Client: The target is the THUMP domain of ribosomal RNA large subunit methyltransferase K/L from Acinetobacter baylyi: QAYRVCMWSRLASRVLKPIHTFELERTHDARDVAEELYEGALSFDWSLIFAPQSTFAIRLHVEREIKVNSQFATLRVKDGVVDSFMEAVGRRPSIDTKQPEITLFVLAGKTEHTYCLDL

The starting binder is a nanobody: QVQLQESGGGLVQAGGSLRLSCAASGSTSNIIKMGWYRQAPGKQRELVAAIFSSGNKRYANSVKGRFTISRDNAANTVYLQMNSLKPEDTAVYYCNVGIRLSGGGYERYWGQGTQVTVSS

Co-folded model of the target and the binder:
Amino acid sequence: QAYRVCMWSRLASRVLKPIHTFELERTHDARDVAEELYEGALSFDWSLIFAPQSTFAIRLHVEREIKVNSQFATLRVKDGVVDSFMEAVGRRPSIDTKQPEITLFVLAGKTEHTYCLDL
Amino acid sequence: QVQLQESGGGLVQAGGSLRLSCAASGSTSNIIKMGWYRQAPGKQRELVAAIFSSGNKRYANSVKGRFTISRDNAANTVYLQMNSLKPEDTAVYYCNVGIRLSGGGYERYWGQGTQVTVSS
């Protein structure tokens, strides 16, 4: 089944398939959201979803109350995906921000981060 | 280099509990992840649980609510408390550690594996 997100008014035809949800431990300390996103990406075996010969890009959405440098956080997600491939298969996919074969849409939240395949 | 010493496996009846331990030694200053994978005969190795340097955790859906991962940072030791064990939990359990190298690379280490057998 196709899933749609809160960007429907601008991207009504966009189809997102949720792949992995990384639940966050409750804490009273200040969050390092970029590192949470890295850890979440590392915690899933992306080689089950696409081949290391494919190109990919990250699109990041952050919930309103969460403060993070989006450009830096996007790079941290990419690092986590790459490290996941290195752990699983010993080789990595390449980034292509212009015409990626695979786009991962990432939703950064208060209690969890969700990693989706953008169909 | 990192050396991993696993312990705590064995034979237990269904419904029982076991606690696995894995101590990491050597070049352990940049551990990113410690965790447990398992492999049953004829199956691929699968993630059971991981704990990250931030304290965040991930569990396989099949073990949520039954298994608890924890870490003693001073001892560089990760534990897996396995409760309500089922025959389908029977597998070789492998400790796994992920390290950030000084050059930025990611390096993984595996333990020798410990057998867990759950009899019906």

How does it sit?

Consultant: Every structure and binding outcome here is a prediction, and nothing is measured. Numbering is sequential along each chain, with no antibody scheme.

The binder covers a largely helical, acidic surface. In CDR2, Phe52 lies against target Phe22, Glu39, Leu42 and Ser43, while Ser54 and Asn56 hydrogen-bond to Glu39. CDR1's Lys33 pairs with target Glu87. In CDR3, Arg100 pairs with target Asp83, and Tyr106 and Arg108 meet Glu87. Each round is compared with the parent, the best design so far.

Client: The first round is p.Ile32Val/p.Phe52Tyr/p.Gly55Pro/p.Tyr106Arg. Besides Phe52's contacts, Ile32 grazes target Tyr38 and Leu42, Gly55 grazes Glu25, and Tyr106 rests on Leu42, Asp83 and Glu87. What happens?

Consultant: This is expected to reduce affinity sharply. The binder docks differently, with Arg106 over at target residues 22 to 26. Tyr52 hydrogen-bonds to target Glu39, while Val32 and Pro55 hold no lasting contact. Losing the Tyr106 ring may unseat CDR3, but no substitution is isolated.

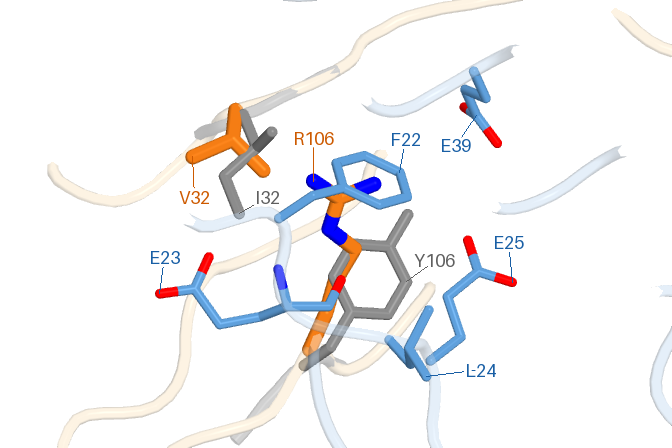
Substitutions p.Tyr106Arg/p.Ile32Val, with the old binder overlaid on the new pose, show old side chains in gray, new in orange, and target residues including Phe22, Glu25 and Glu39 in blue. The close-ups each come from a single predicted structure, whose polar contacts are dashed; a bond that most other predictions lack is treated as absent in the text.

Client: And p.Phe52Tyr/p.Ser53Thr/p.Gly55Leu/p.Tyr106Ala? Three positions recur, and Ser53 only brushes target Glu39.

Consultant: A large reduction in affinity is expected. No reliable pose emerges, so new contacts cannot be read. Alanine lacks tyrosine's ring and hydroxyl, one possible cause among several.

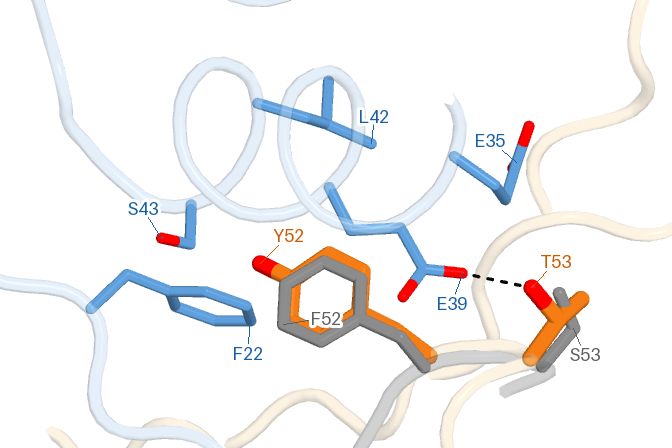
Substitutions p.Phe52Tyr/p.Ser53Thr appear with target Phe22, Glu39, Leu42 and Ser43.

Client: What about p.Ser54Arg/p.Arg58Thr? Ser54 bonds to target Glu39, and Arg58 lies on His20 and bonds to the Ser43 backbone.

Consultant: The pair is expected to reduce affinity. Arg54 reaches target Glu35 and the Ala30 backbone, abandoning Glu39. Thr58 touches target Phe22 and Ser43 but loses His20 and the hydrogen bond. The new contacts apparently do not repay the old.

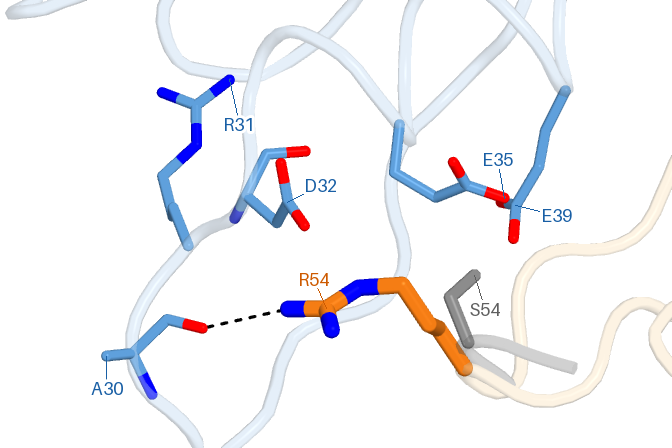
Substitution p.Ser54Arg is shown with target Ala30, Glu35 and Glu39.

Client: Next is p.Lys33Arg/p.Asn56Ser/p.Arg100Thr/p.Tyr106Arg. Lys33 and Tyr106 hold target Glu87, Asn56 bonds to Glu39 and the Glu25 backbone, and Arg100 engages Tyr38 and Asp83.

Consultant: Expected affinity falls steeply, and the binder's placement is uncertain. Disturbing polar contacts in all three loops may be too much at once.

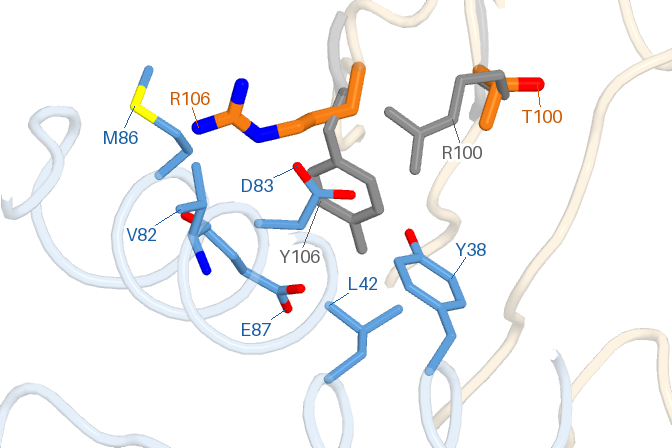
Substitutions p.Tyr106Arg/p.Arg100Thr are laid onto the parent's pose beside target Tyr38, Leu42, Asp83 and Glu87.

Client: How does p.Ile32Val/p.Ser53Asp fare? Ile32 just reaches target Tyr38 and Leu42, and Ser53 just reaches Glu39.

Consultant: It is expected to enhance affinity and becomes the parent. Val32 settles against target Tyr38, and the Asp53 backbone bonds to Glu39, although its charge sits near Glu35. Arg100 trades its bond to target Tyr38 for packing and adds a salt bridge to Asp79, while Tyr106 gains Met86. Closer seating probably helps, but the credit cannot be divided.

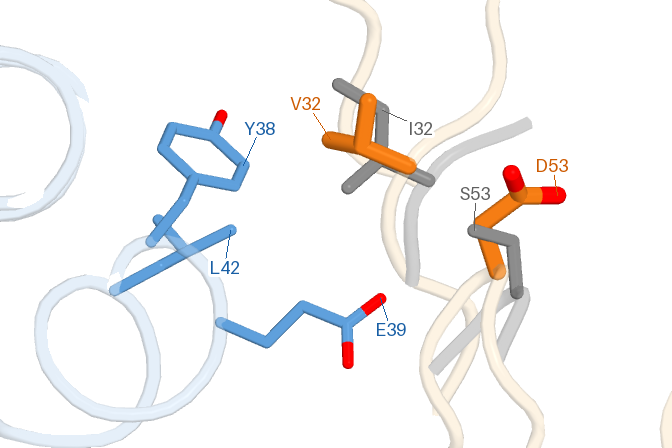
Substitutions p.Ile32Val/p.Ser53Asp appear with target Tyr38, Glu39 and Leu42.

Client: What of p.Gly55Ile alone, where the glycine skims target Glu25?

Consultant: That is expected to reduce affinity greatly. Ile55 meets target Glu23 and Glu25, but the binder shifts, taking Val32 off Tyr38 and Phe52 off Phe22. The loop may need glycine's small size or backbone freedom, which would also fit the proline and leucine variants.

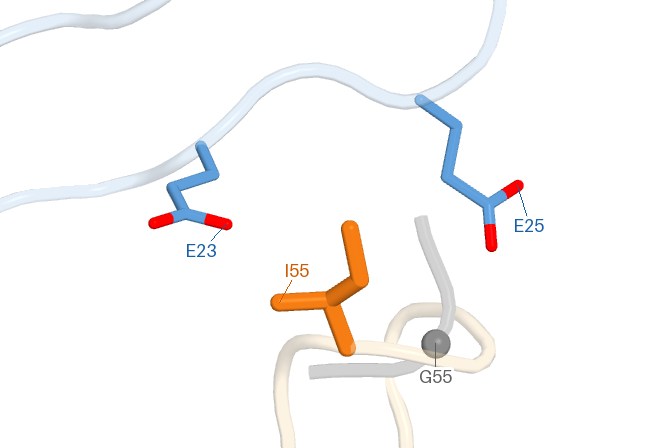
Substitution p.Gly55Ile is shown with target Glu23 and Glu25, the old binder overlaid on the new pose.

Client: Then comes p.Ser54Ala/p.Asn56Tyr/p.Arg58Thr/p.Tyr106His. Ser54 and Asn56 bond to target Glu39, Arg58 meets His20 and Ser43, and Tyr106 spans Leu42, Asp83, Met86 and Glu87.

Consultant: Reduced affinity is expected. In a shifted pose, Tyr56 covers target His20, Phe22 and Ser43, and Ala54 keeps a backbone bond to Glu39. However, Thr58 disengages and His106 retains only target Leu42. Weaker anchoring at both target Glu39 and Glu87 is a plausible cause.

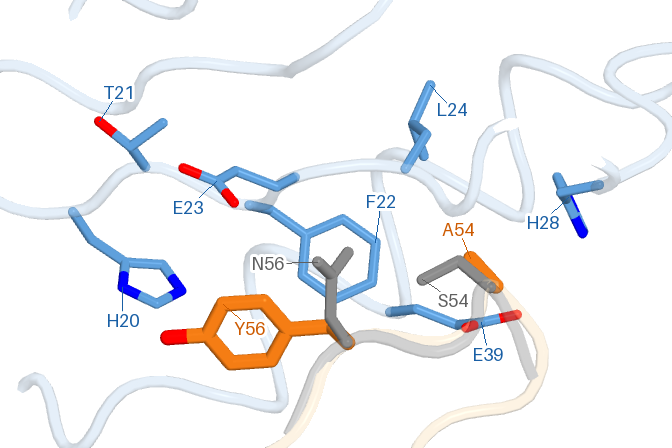
Substitutions p.Asn56Tyr/p.Ser54Ala appear with target His20, Phe22 and Glu39, the old binder overlaid on the new pose.

Client: And p.Val32Ile/p.Lys33Arg? Val32 sits on target Tyr38, while Lys33 lies along Leu42 and pairs with Glu87.

Consultant: The pair is expected to reduce affinity severely, and it yields no dependable pose. Since the starting design accommodates Ile32, suspicion falls on the bulkier Arg33, though it is never tried alone.

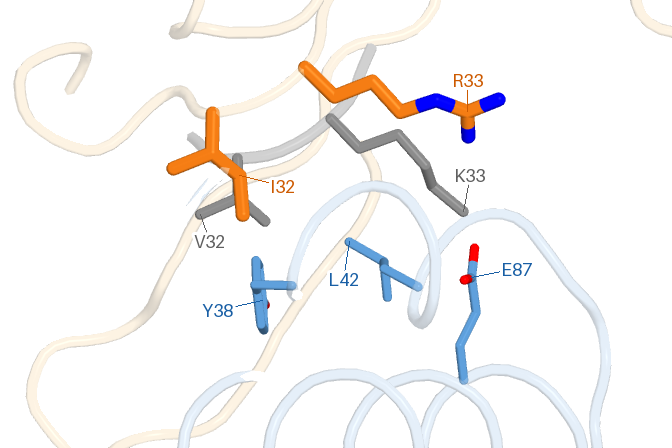
Substitutions p.Lys33Arg/p.Val32Ile are shown with target Tyr38, Leu42 and Glu87.

Client: What does p.Tyr106His do by itself? The tyrosine covers target Leu42, Asp83 and Met86 and hydrogen-bonds to Glu87.

Consultant: Expect a large drop in affinity. His106 touches only target Leu42, and binder Lys33 and Phe52 both slip off that leucine. The smaller ring seems unable to bridge the two target helices.

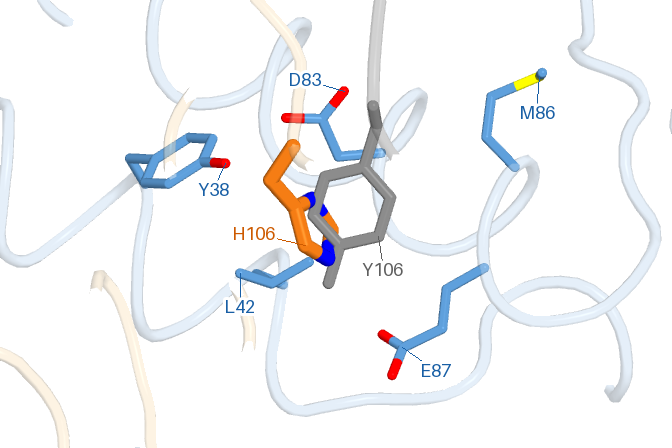
Substitution p.Tyr106His appears with target Leu42, Asp83, Met86 and Glu87.

Client: How about p.Lys57Ile/p.Tyr106Phe? Lys57 rests against target Glu25, and Tyr106 has the contacts just described.

Consultant: This is expected to reduce affinity substantially. Phe106 keeps much of the packing but loses target Met86 and the bond to Glu87, while Ile57 scarcely reaches Glu25. The missing hydroxyl may matter, as may the positive charge removed beside an acidic loop.

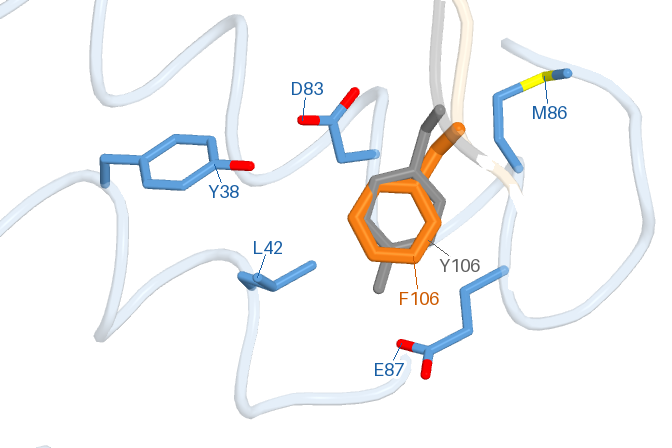
Substitution p.Tyr106Phe is drawn with target Leu42, Asp83, Met86 and Glu87.

Client: And p.Phe52Val/p.Lys57Arg? Phe52 covers target Phe22, Glu39, Leu42 and Ser43, and Lys57 touches Glu25.

Consultant: Affinity is expected to decline. Val52 reaches only target Glu39, Arg57 finds no stable partner, and Asn56 loses its bonds to target Glu25 and Glu39. Valine is probably too small for this patch, although the arginine may contribute.

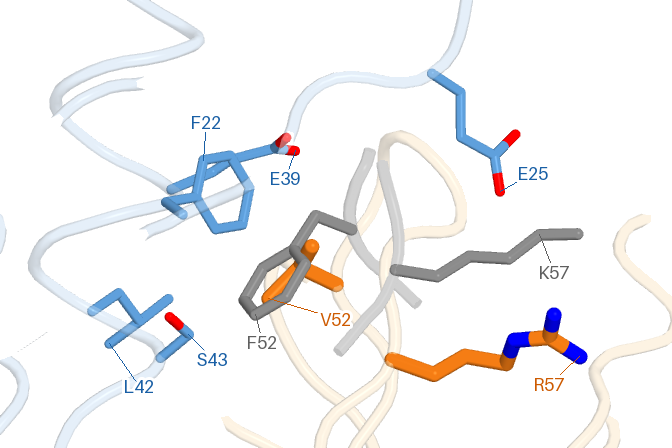
Substitutions p.Phe52Val/p.Lys57Arg appear with target Phe22, Glu25, Glu39 and Leu42.

Client: What about p.Asp53Asn? The aspartate bonds to target Glu39 through its backbone and sits near Glu35.

Consultant: This substitution is expected to enhance affinity, giving a new parent. Asn53 keeps the backbone bond with a similarly shaped but neutral side chain. Relief of repulsion from target Glu35 is the likely reason.

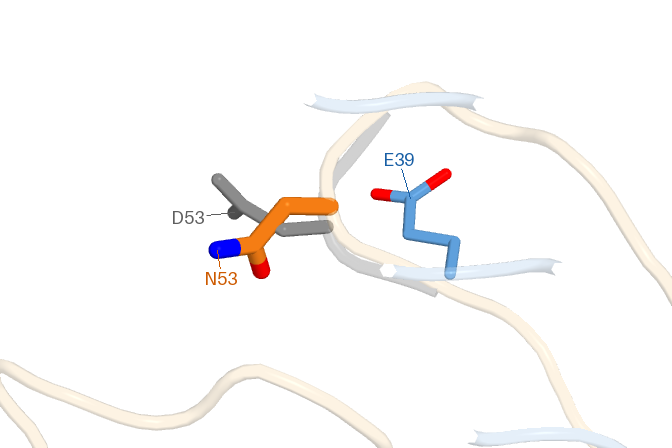
Substitution p.Asp53Asn is shown with target Glu39.

Client: And p.Leu101Glu, at a CDR3 position with no persistent target contact?

Consultant: Expected affinity is essentially unchanged, so the parent stays. Glu101 also stays clear of the target, which presumably makes its charge tolerable.

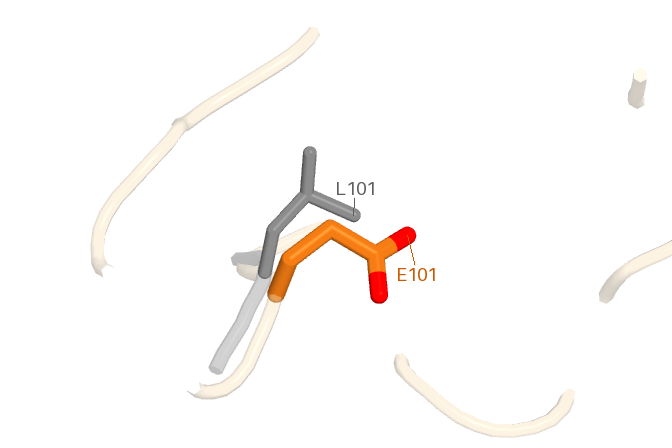
Substitution p.Leu101Glu is shown with no target residue near enough to draw.

Client: Next is p.Val32Arg/p.Phe52Leu/p.Gly55Arg/p.Arg100Ser. Val32 touches target Tyr38, Phe52 covers the patch around Leu42, Gly55 skims Glu25, and Arg100 pairs with Asp79 and Asp83.

Consultant: The set is expected to reduce affinity heavily. Arg32 forms salt bridges with target Glu35 and Glu39, and Arg55 with Glu23. Yet the pose moves, Leu52 misses target Leu42, Ser100 cannot replace the old salt bridges, and Ser54 releases Glu39. Complementary charge seems insufficient when the original fit is disrupted.

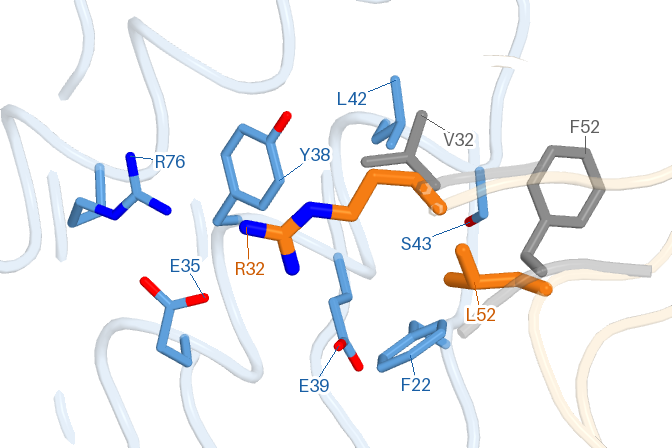
Substitutions p.Phe52Leu/p.Val32Arg appear with target Phe22, Glu35, Tyr38 and Glu39, the old binder overlaid on the new pose.

Client: What about p.Val32Ile/p.Asn56Arg/p.Arg58Tyr/p.Asn96Thr? Val32 touches target Tyr38, Asn56 bonds to Glu25 and Glu39, Arg58 meets His20 and Ser43, and Asn96 bonds to Glu87.

Consultant: Together they are expected to enhance affinity, and this becomes the parent. Arg56 forms a salt bridge with target Glu39 and lies against Phe22 and Glu36. Tyr58 covers target His20, Phe22 and Ser43, and Ile32 keeps Tyr38. Thr96 only brushes target Glu87, but framework Tyr37 now bonds to it. The charge pairing and aromatic packing plausibly outweigh the backbone bonds that Asn53 and Ser54 lose, though neither is isolated.

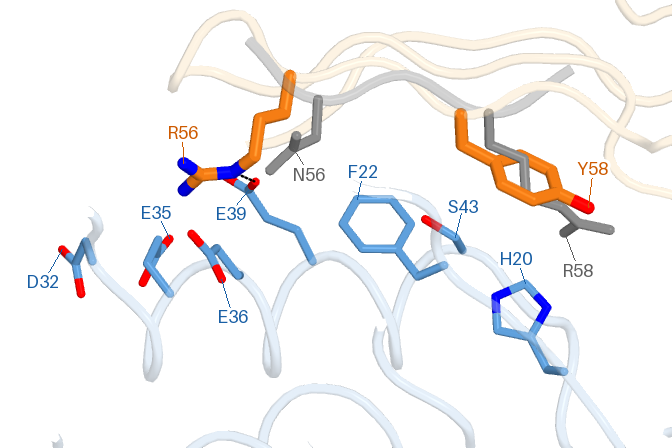
Substitutions p.Asn56Arg/p.Arg58Tyr are shown with target His20, Phe22, Glu36, Glu39 and Ser43.

Client: And p.Ser54Gly/p.Arg56Trp/p.Tyr58Arg/p.Arg108His? Ser54 and Arg56 hold target Glu39, Tyr58 covers His20 and Phe22, and Arg108 bonds to the backbone of Glu87 and Ala88.

Consultant: A major reduction in affinity is expected, with no trustworthy pose. Removing both side chains that bond to target Glu39 while shortening residue 108 could loosen both ends of the interface.

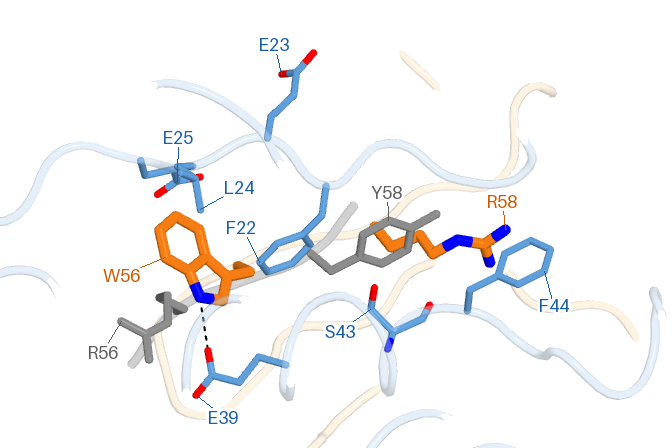
Substitutions p.Arg56Trp/p.Tyr58Arg appear with target Phe22, Glu25, Glu39 and Ser43.

Client: Which design is best overall?

Consultant: The one carrying p.Ser53Asn/p.Asn56Arg/p.Arg58Tyr/p.Asn96Thr relative to the start, with Ile32 restored. Its interface is confidently modelled, and its expected affinity is far higher than the starting design's.

Its sequence is: QVQLQESGGGLVQAGGSLRLSCAASGSTSNIIKMGWYRQAPGKQRELVAAIFNSGRKYYANSVKGRFTISRDNAANTVYLQMNSLKPEDTAVYYCTVGIRLSGGGYERYWGQGTQVTVSS

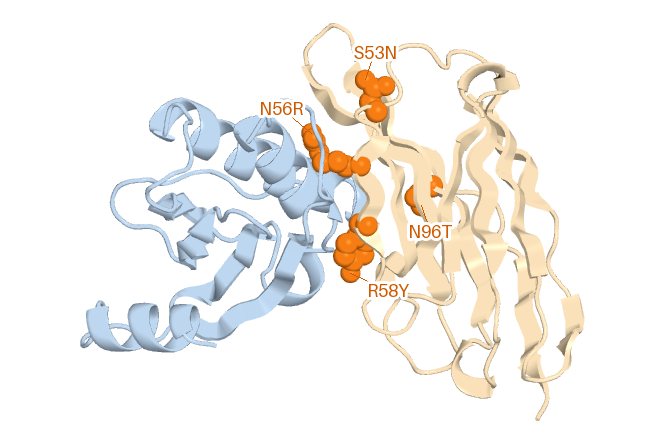
The final complex shows the target in pale blue, the binder in pale orange, and side chains differing from the start as orange spheres.

Client: So what does this target want from a binder?

Consultant: The predictions favor two acidic anchors with aromatic packing around them. Target Glu39 takes a small hydrogen-bond donor at binder position 54 and a donor, ideally perhaps arginine, at 56. Target Glu87 is held by Lys33, Tyr37, Tyr106, Arg108 and Trp110, while nearby Asp83 pairs with Arg100. Binder Phe52 and Tyr58 cover the surface formed by target His20, Phe22, Leu42 and Ser43, and valine or isoleucine at 32 suits target Tyr38.

They also favor keeping Gly55 and Tyr106, each costly to replace even in a single substitution, and neutral asparagine over aspartate at 53. On the weaker evidence of combined substitutions, they disfavor arginine at 33, smaller side chains at 52, threonine at 58, and new salt bridges that come at the cost of existing anchors.